# Tuning a minibinder against a DUF1257 domain-containing protein

The target is a DUF1257 domain-containing protein.

Target sequence: MDQNVFMQMMQDDRFEKGFTVDFDDKRLADNYYGVTVPKDQRDVDCTVRIDGKTQVGLVFKEDGKLEIRGDFWGTNMSLKTLSEQLGMLYQAYNFAYQLDAMNFMGQIEQTQDYIELTYTR

Starting minibinder: QNLKDGSIDIIIPKKAKGLLLYIRIIKGGKIIELIARKDINSKVSFSELMKAEKKLQKKALDIINQ

This is the structural model for those sequences.
Amino acid sequence: MDQNVFMQMMQDDRFEKGFTVDFDDKRLADNYYGVTVPKDQRDVDCTVRIDGKTQVGLVFKEDGKLEIRGDFWGTNMSLKTLSEQLGMLYQAYNFAYQLDAMNFMGQIEQTQDYIELTYTR
Amino acid sequence: QNLKDGSIDIIIPKKAKGLLLYIRIIKGGKIIELIARKDINSKVSFSELMKAEKKLQKKALDIINQ
Repeated sequence: MDQNVFMQMMQDDRFEKGFTVDFDDKRLADNYYGVTVPKDQRDVDCTVRIDGKTQVGLVFKEDGKLEIRGDFWGTNMSLKTLSEQLGMLYQAYNFAYQLDAMNFMGQIEQTQDYIELTYTR
Repeated sequence: QNLKDGSIDIIIPKKAKGLLLYIRIIKGGKIIELIARKDINSKVSFSELMKAEKKLQKKALDIINQ
């Protein structure tokens, strides 16, 4: 996962997200009950806000893998759910971005069950 | 359905109930369908399925871009 593409995806209002990301906030704090993330692992590329809480961070690895750090205590989100949503959104965005660049025009429909891209040139 | 030549329709399910990616392309008066599915009985990891989906995405873009 490329950080610059991910940043563009998060700024694209065509895609509904259940969370927000702060690319200027690069360090995880202690959780309110203690340390969940080792102190030497709290430097992140961005933090994720879920249900008003900033307890999760993302690290974009050089091999293209995404590392998710922190904990989800007190939120409606899980590590598995966030990981799957990030993957599906990133995939959908890459399709749309490439179709936009090829001068295709279309629309994006997002429901509970799917994301649909309908494009024509 | 409204089938215009040069169109592409891509469905990405949020709940992986066997279908991971569906792509329909109308090109040269033909319908080309590309489908990635998870075998319900398979123990293939989600990351491996995402790799297969990425390959299908590339194939679809190659077809439409010809």

All structures and changes in binding described here are computed predictions, and none has been checked by experiment.

## The first strand and its flanking loops

The first variant puts I8Q into the starting binder, our initial parent, and the modelled interaction gets weaker. I8 sits in the binder's first strand, where its backbone hydrogen bonds to that of target Y119 and its side chain nestles against target L99, F104 and Y119.

The variant cannot be placed reliably on the target, so its contacts are unknown. A likely difficulty is that glutamine brings a polar amide into greasy surroundings, where little can replace its hydrogen bonds to water. The parent keeps I8.

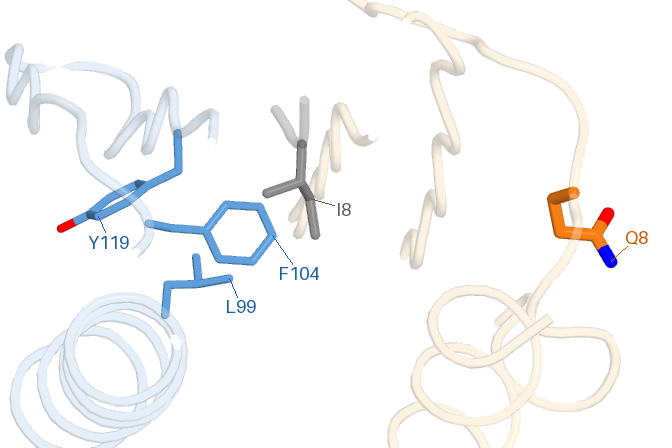
I8Q overlaid on the parent's pose, with the old side chain in gray, the new one in orange and target L99, F104 and Y119 in blue. Dashes in these pictures mark polar contacts in a single prediction; the text follows the consensus of the predictions, so the two can differ.

Two residues along, I10V leaves the predicted interaction about the same. Side chains alternate between the faces of a strand, so binder I10 points the same way as I8. It touches target F95 and L117 and forms a backbone hydrogen bond with L117. Valine is one carbon smaller but similarly branched and nonpolar, and it preserves all of these contacts. It brings no gain and is not adopted.

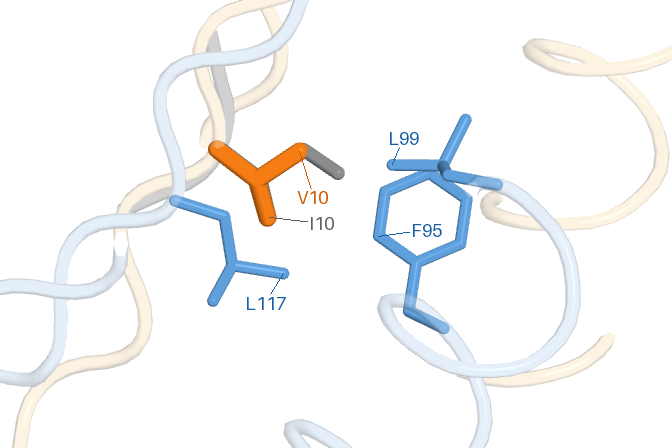
I10V with target F95, L99 and L117.

With D9S/I12N, the modelled interaction becomes much weaker. In the parent, D9 hydrogen bonds to target T118 and lies close to the like-charged E116. Binder I12 rests against M88, Q91 and A92 on a target helix, while its backbone pairs with target I115.

No dependable pose emerges for the variant. Placing a polar asparagine against that helix is a plausible cause, but serine also changes what position 9 can offer T118, and the two effects cannot be separated. Both mutations are dropped.

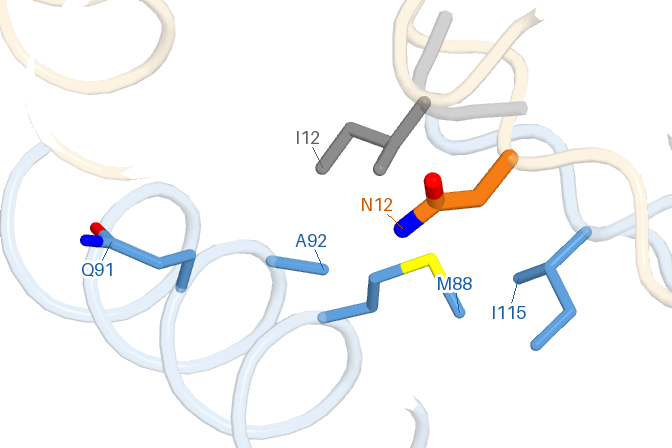
I12N with target M88, Q91, A92 and I115.

D5P/K15L also weakens the predicted interaction sharply. These positions lie in the loops at either end of the strand, where binder D5 only grazes target T120 and binder K15 brushes target Q112 and D113. Such light contacts do not explain the loss, and the variant's placement is uncertain. Proline may restrict the loop's backbone, or leucine may be poorly suited to a site near water. The parent stays as it is.

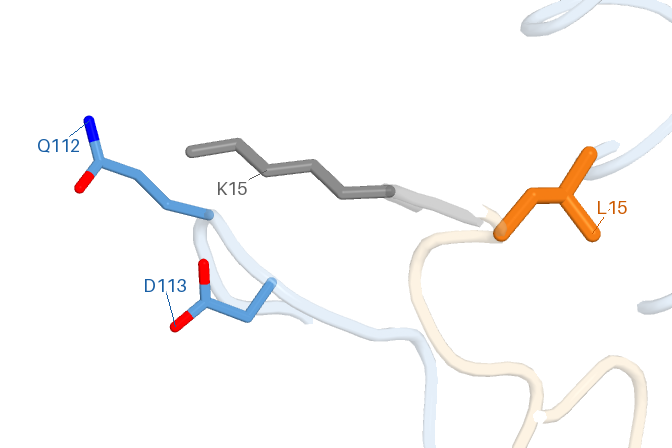
K15L overlaid on the parent's pose, beside target Q112 and D113.

Back on the strand, I11L makes little difference to the modelled interaction. Binder I11 lies on the opposite face from I10 and I12, against target Y114 and E116. Leucine has the same size with a different branch point and reaches the same partners, suggesting that this site accepts either shape. I11 is retained.

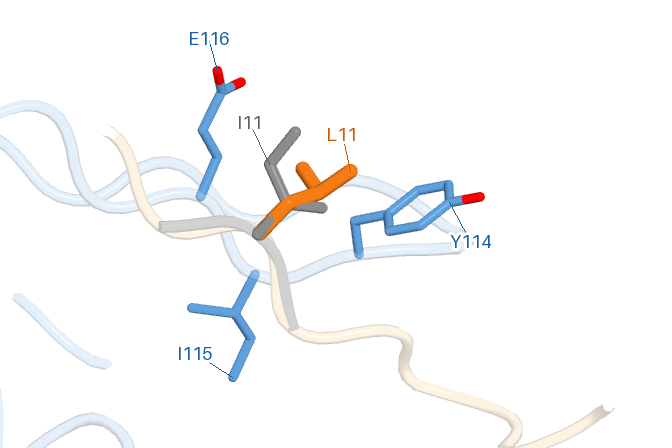
I11L alongside target Y114, I115 and E116.

I8Y produces a much weaker computed interaction and is discarded. Tyrosine might seem a natural partner for the target's aromatic F104 and Y119, which surround binder I8 together with L99. It is considerably bulkier than isoleucine, however, and carries a polar hydroxyl. With no trustworthy pose to inspect, we can only infer that its size, its polarity or both suit this pocket poorly.

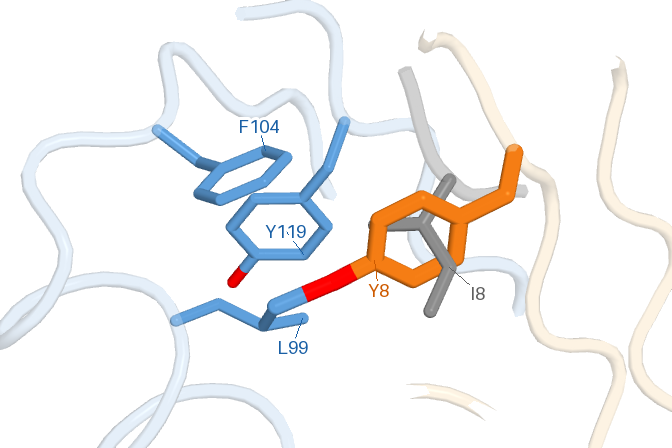
I8Y with target L99, F104 and Y119.

The pair I8Q/L61I makes the modelled interaction weaker. Glutamine again replaces the isoleucine that meets target L99, F104 and Y119, while the second mutation alters a residue of the binder's helix that leans on target Q98. The binding arrangement is again unresolved. Since I8Q alone gives a similar result, it may account for the loss, and L61I shows no sign of compensating. Neither is kept.

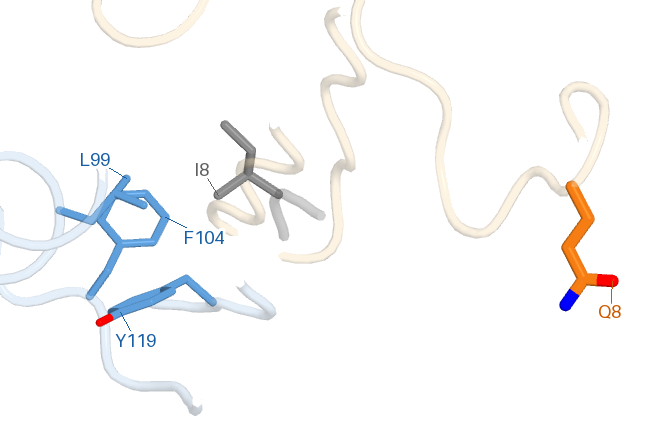
I8Q from the I8Q/L61I variant, overlaid on the parent's pose with target L99, F104 and Y119.

## An outlying loop, the helix and the strand's other face

I40K strengthens the modelled interaction. Position 40 is in a binder loop, and neither isoleucine nor lysine makes a consistent contact with the target, so the interface offers no direct explanation. Lysine is generally more comfortable in water, and its positive charge could favor a target that is acidic overall, but both ideas are conjecture. This variant becomes the parent.

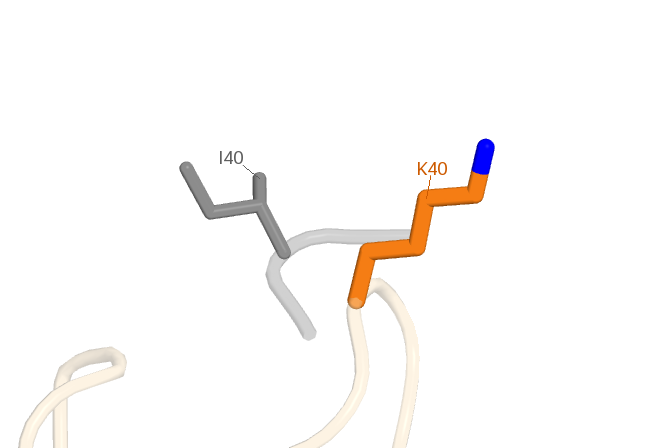
I40K, with no target residue near enough to show.

On this new parent, L49I leaves the predicted interaction essentially unchanged. L49 belongs to the binder's helix and only skims target Q91, while isoleucine has no persistent target contact at all. That marginal touch appears to matter little, and the parent is unchanged.

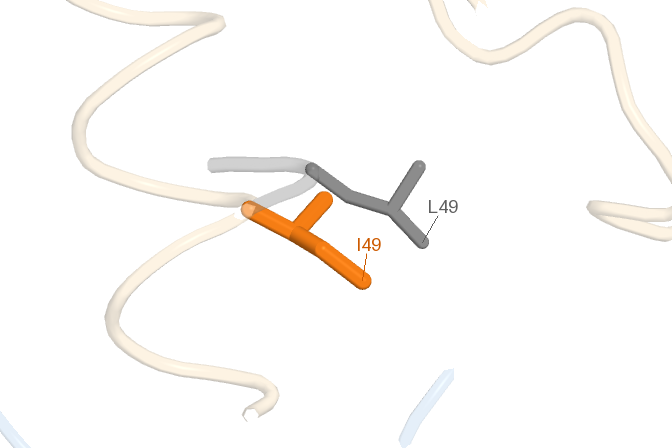
L49I, with no target residue within drawing range.

D9L/E53R makes the modelled interaction much stronger. On the binder's strand, D9 hydrogen bonds to target T118 but holds a negative charge near target E116. Leucine gives up the hydrogen bond and lies against E116, probably relieving the repulsion. Although glutamate has a charged tip, its hydrocarbon stem is a reasonable neighbor for leucine. On the binder's helix, R53 touches target Q91 just as E53 does, with the opposite charge.

Contacts shift elsewhere too. Binder K14 reaches target M88, binder Q57 hydrogen bonds to target Q91, and binder I64 meets target M102. Meanwhile binder I11, K14 and M50 lose touch with target E116, Y114 and Y90, respectively. Removing the charge conflict is an attractive explanation, but neither mutation is tested alone, so the credit belongs to the pair. Both are carried forward.

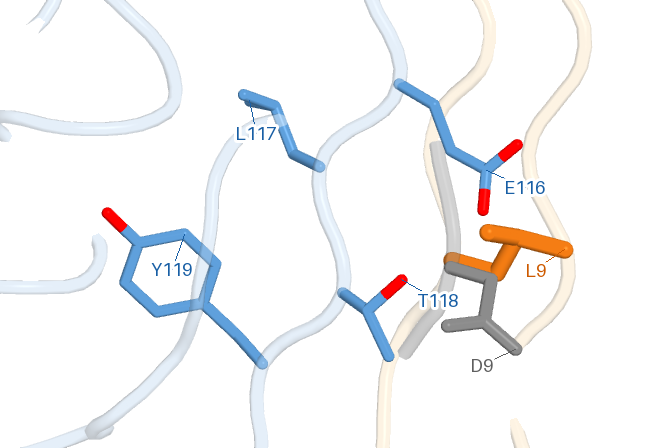
D9L with target E116, L117, T118 and Y119.

L49I now comes up again, and this time the predicted interaction gets stronger. Neither side chain at position 49 holds a steady contact with the target. However, binder I11 regains target E116, and binder M50, next door to the mutation, regains target Y90.

The effect is presumably indirect, perhaps a small adjustment in how the helix sits within the binder. The same mutation was neutral before D9L/E53R, a reminder that a substitution's value can depend on the rest of the sequence. L49I joins the parent.

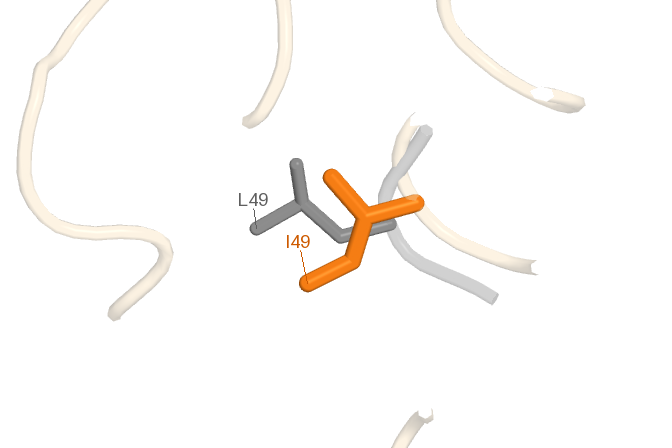
L49I in the parent carrying D9L/E53R, with no target residue close enough to draw.

## The surface facing the target's helix

With I8V, the modelled interaction holds about level. Valine keeps the backbone hydrogen bond to target Y119 but loses isoleucine's close side-chain contacts with L99, F104 and Y119. Nearby, binder L61 takes over from I64 in touching target M102.

Filling this pocket completely therefore seems unnecessary. Set beside glutamine and tyrosine, valine suggests that a little empty space costs less here than polarity or extra bulk. The parent retains I8.

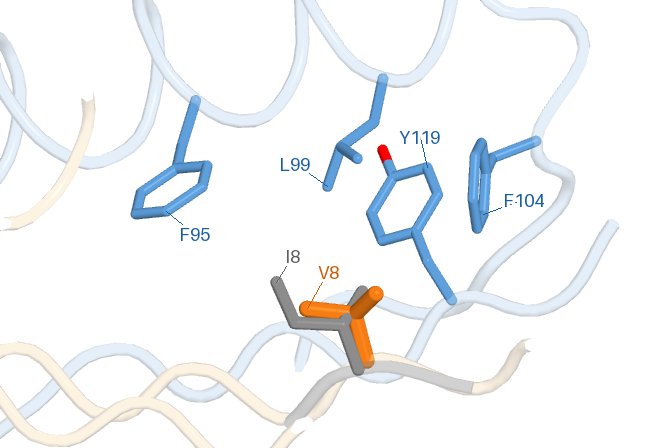
I8V with target F95, L99, F104 and Y119.

The computed interaction is far weaker for I23N/R53I. I23, on the binder's second strand, touches target F95, and binder R53 lies against target Q91. The variant has no reliable placement. Asparagine could disrupt the nonpolar cover around F95 or the binder's own core, while isoleucine at 53 removes a positive charge and is less favorable in a helix than arginine. Either could contribute, and both are rejected.

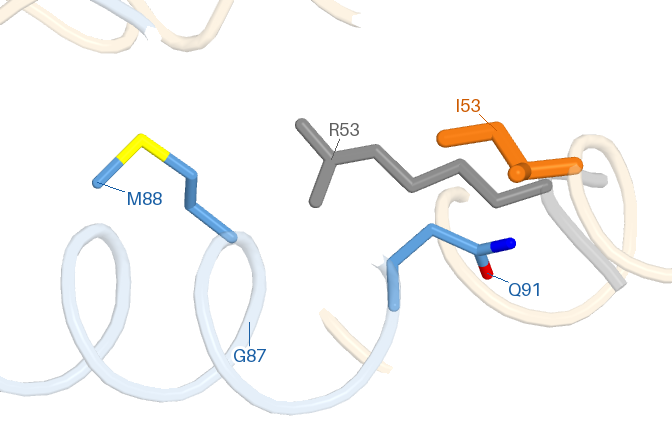
R53I overlaid on the parent's pose, near target G87, M88 and Q91.

I10A weakens the modelled interaction. Alanine still touches target L117 and keeps the backbone hydrogen bond, but it no longer reaches F95. Its neighbors loosen as well: binder I11 loses target E116, and binder I12 loses target M88 and Q91. Binder K14 gains hydrogen bonds to target Q110 and the T111 backbone, plus contact with Y114, evidently without making up the difference.

Valine at this position preserved the F95 contact and was tolerated in the starting design. Together, the two variants suggest that position 10 needs enough nonpolar bulk to reach that ring. I10 stays.

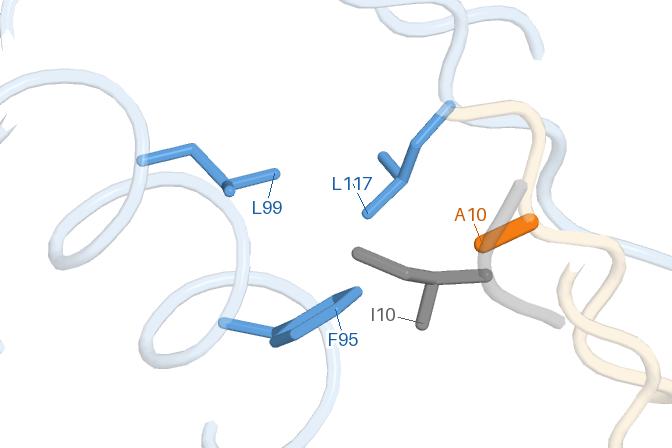
I10A with target F95, L99 and L117.

I8L/F46H leaves the predicted interaction much weaker. Leucine at 8 retains target L99 and F104 and the backbone bond to Y119, but loses the side-chain contact with Y119. On the parent's helix, F46 sits among target M1, L66, S83 and G87, whereas the more polar histidine leaves that patch and touches E84. In addition, binder I11 loses target E116, and binder K14 trades target E84 and Q85 for Y114 and the T111 backbone.

The larger local change is at position 46, which makes histidine a natural suspect. Yet leucine branches farther from the backbone than isoleucine or valine and may suit position 8 less well. The cause remains open, and neither mutation is kept.

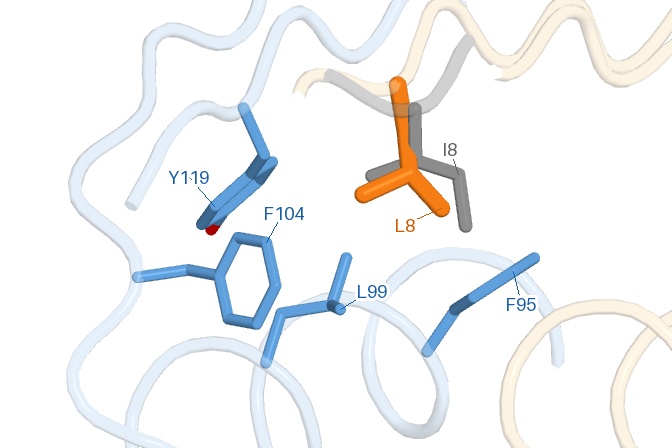
I8L with target F95, L99, F104 and Y119.

## The connecting loop and second strand

K14S has little net effect on the modelled interaction. In the loop after the binder's first strand, K14 contacts target E84, Q85, M88 and D113 and hydrogen bonds to Q85. Serine loses Q85 but still touches E84 and M88, and it adds hydrogen bonds to the backbone of target Q112 and D113. The main-chain bond to D113 survives. One set of polar contacts apparently substitutes for another, and the parent keeps K14.

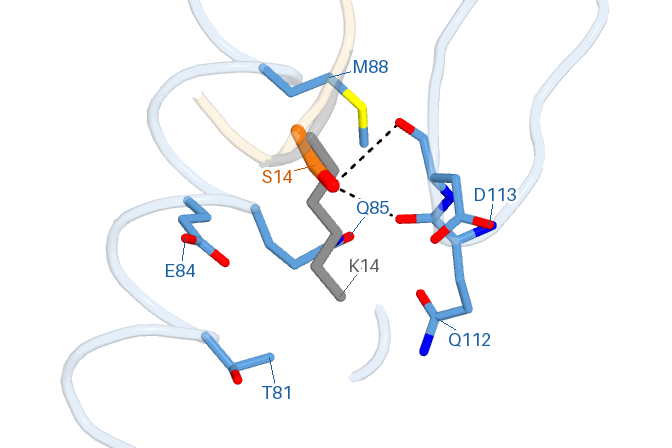
K14S with target T81, E84, Q85, M88, Q112 and D113.

For I23V, the predicted interaction is about as strong as the parent's. Valine still reaches target F95, although binder S7 loses its contact with target T120. As at position 10, a slightly smaller nonpolar side chain seems sufficient to meet the ring. The mutation is not adopted.

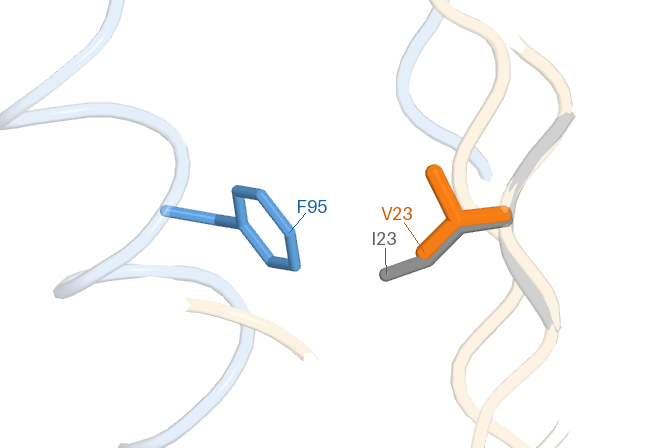
I23V beside target F95.

## The whole interface

The best design carries D9L/I40K/L49I/E53R. Its modelled interaction is much stronger than that of the starting binder, and its interface is predicted with confidence.

Final sequence: QNLKDGSILIIIPKKAKGLLLYIRIIKGGKIIELIARKDKNSKVSFSEIMKARKKLQKKALDIINQ

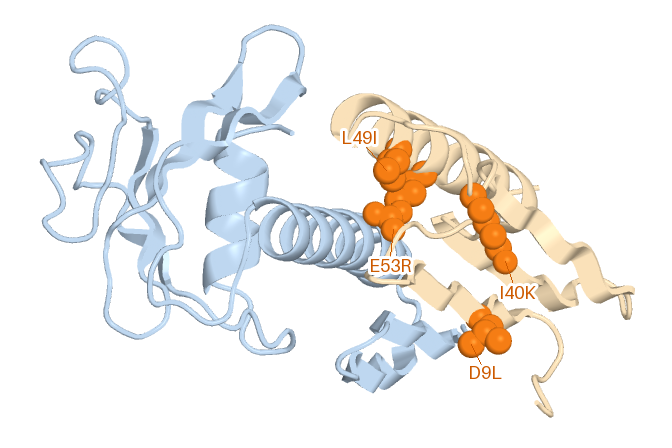
The final complex, with the target in pale blue, the binder in pale orange and side chains that differ from the start as orange spheres.

The predictions favor a binder strand that pairs with the target's own, with backbone hydrogen bonds from positions 8, 10 and 12 to target Y119, L117 and I115. Isoleucines at these binder positions cover a largely nonpolar surface running from target F104 and L99 past F95 to M88. Valine is tolerated individually at 8, 10 and the supporting position 23. Glutamine or tyrosine at 8 and alanine at 10 are disfavored.

On the strand's other face, the favored design has leucine at 9 in place of a negative charge beside target E116, a change that comes together with arginine at 53. Position 11 accepts isoleucine or leucine, and position 14 accepts lysine or serine, both able to form hydrogen bonds. Along the binder's helix, nonpolar F46, M50, L61 and I64 extend the contact surface, while Q57 hydrogen bonds to target Q91. Binder K40 and, in the later background, I49 improve predicted binding without steady target contacts.

The predictions also argue for caution with asparagine at 12 or 23, histidine at 46 and the D5P/K15L loop changes, though all of that evidence comes from paired mutations. Overall, they favor preserving the strand pairing, keeping its buried side chains branched, nonpolar and moderate in size, and avoiding an acidic side chain next to target E116.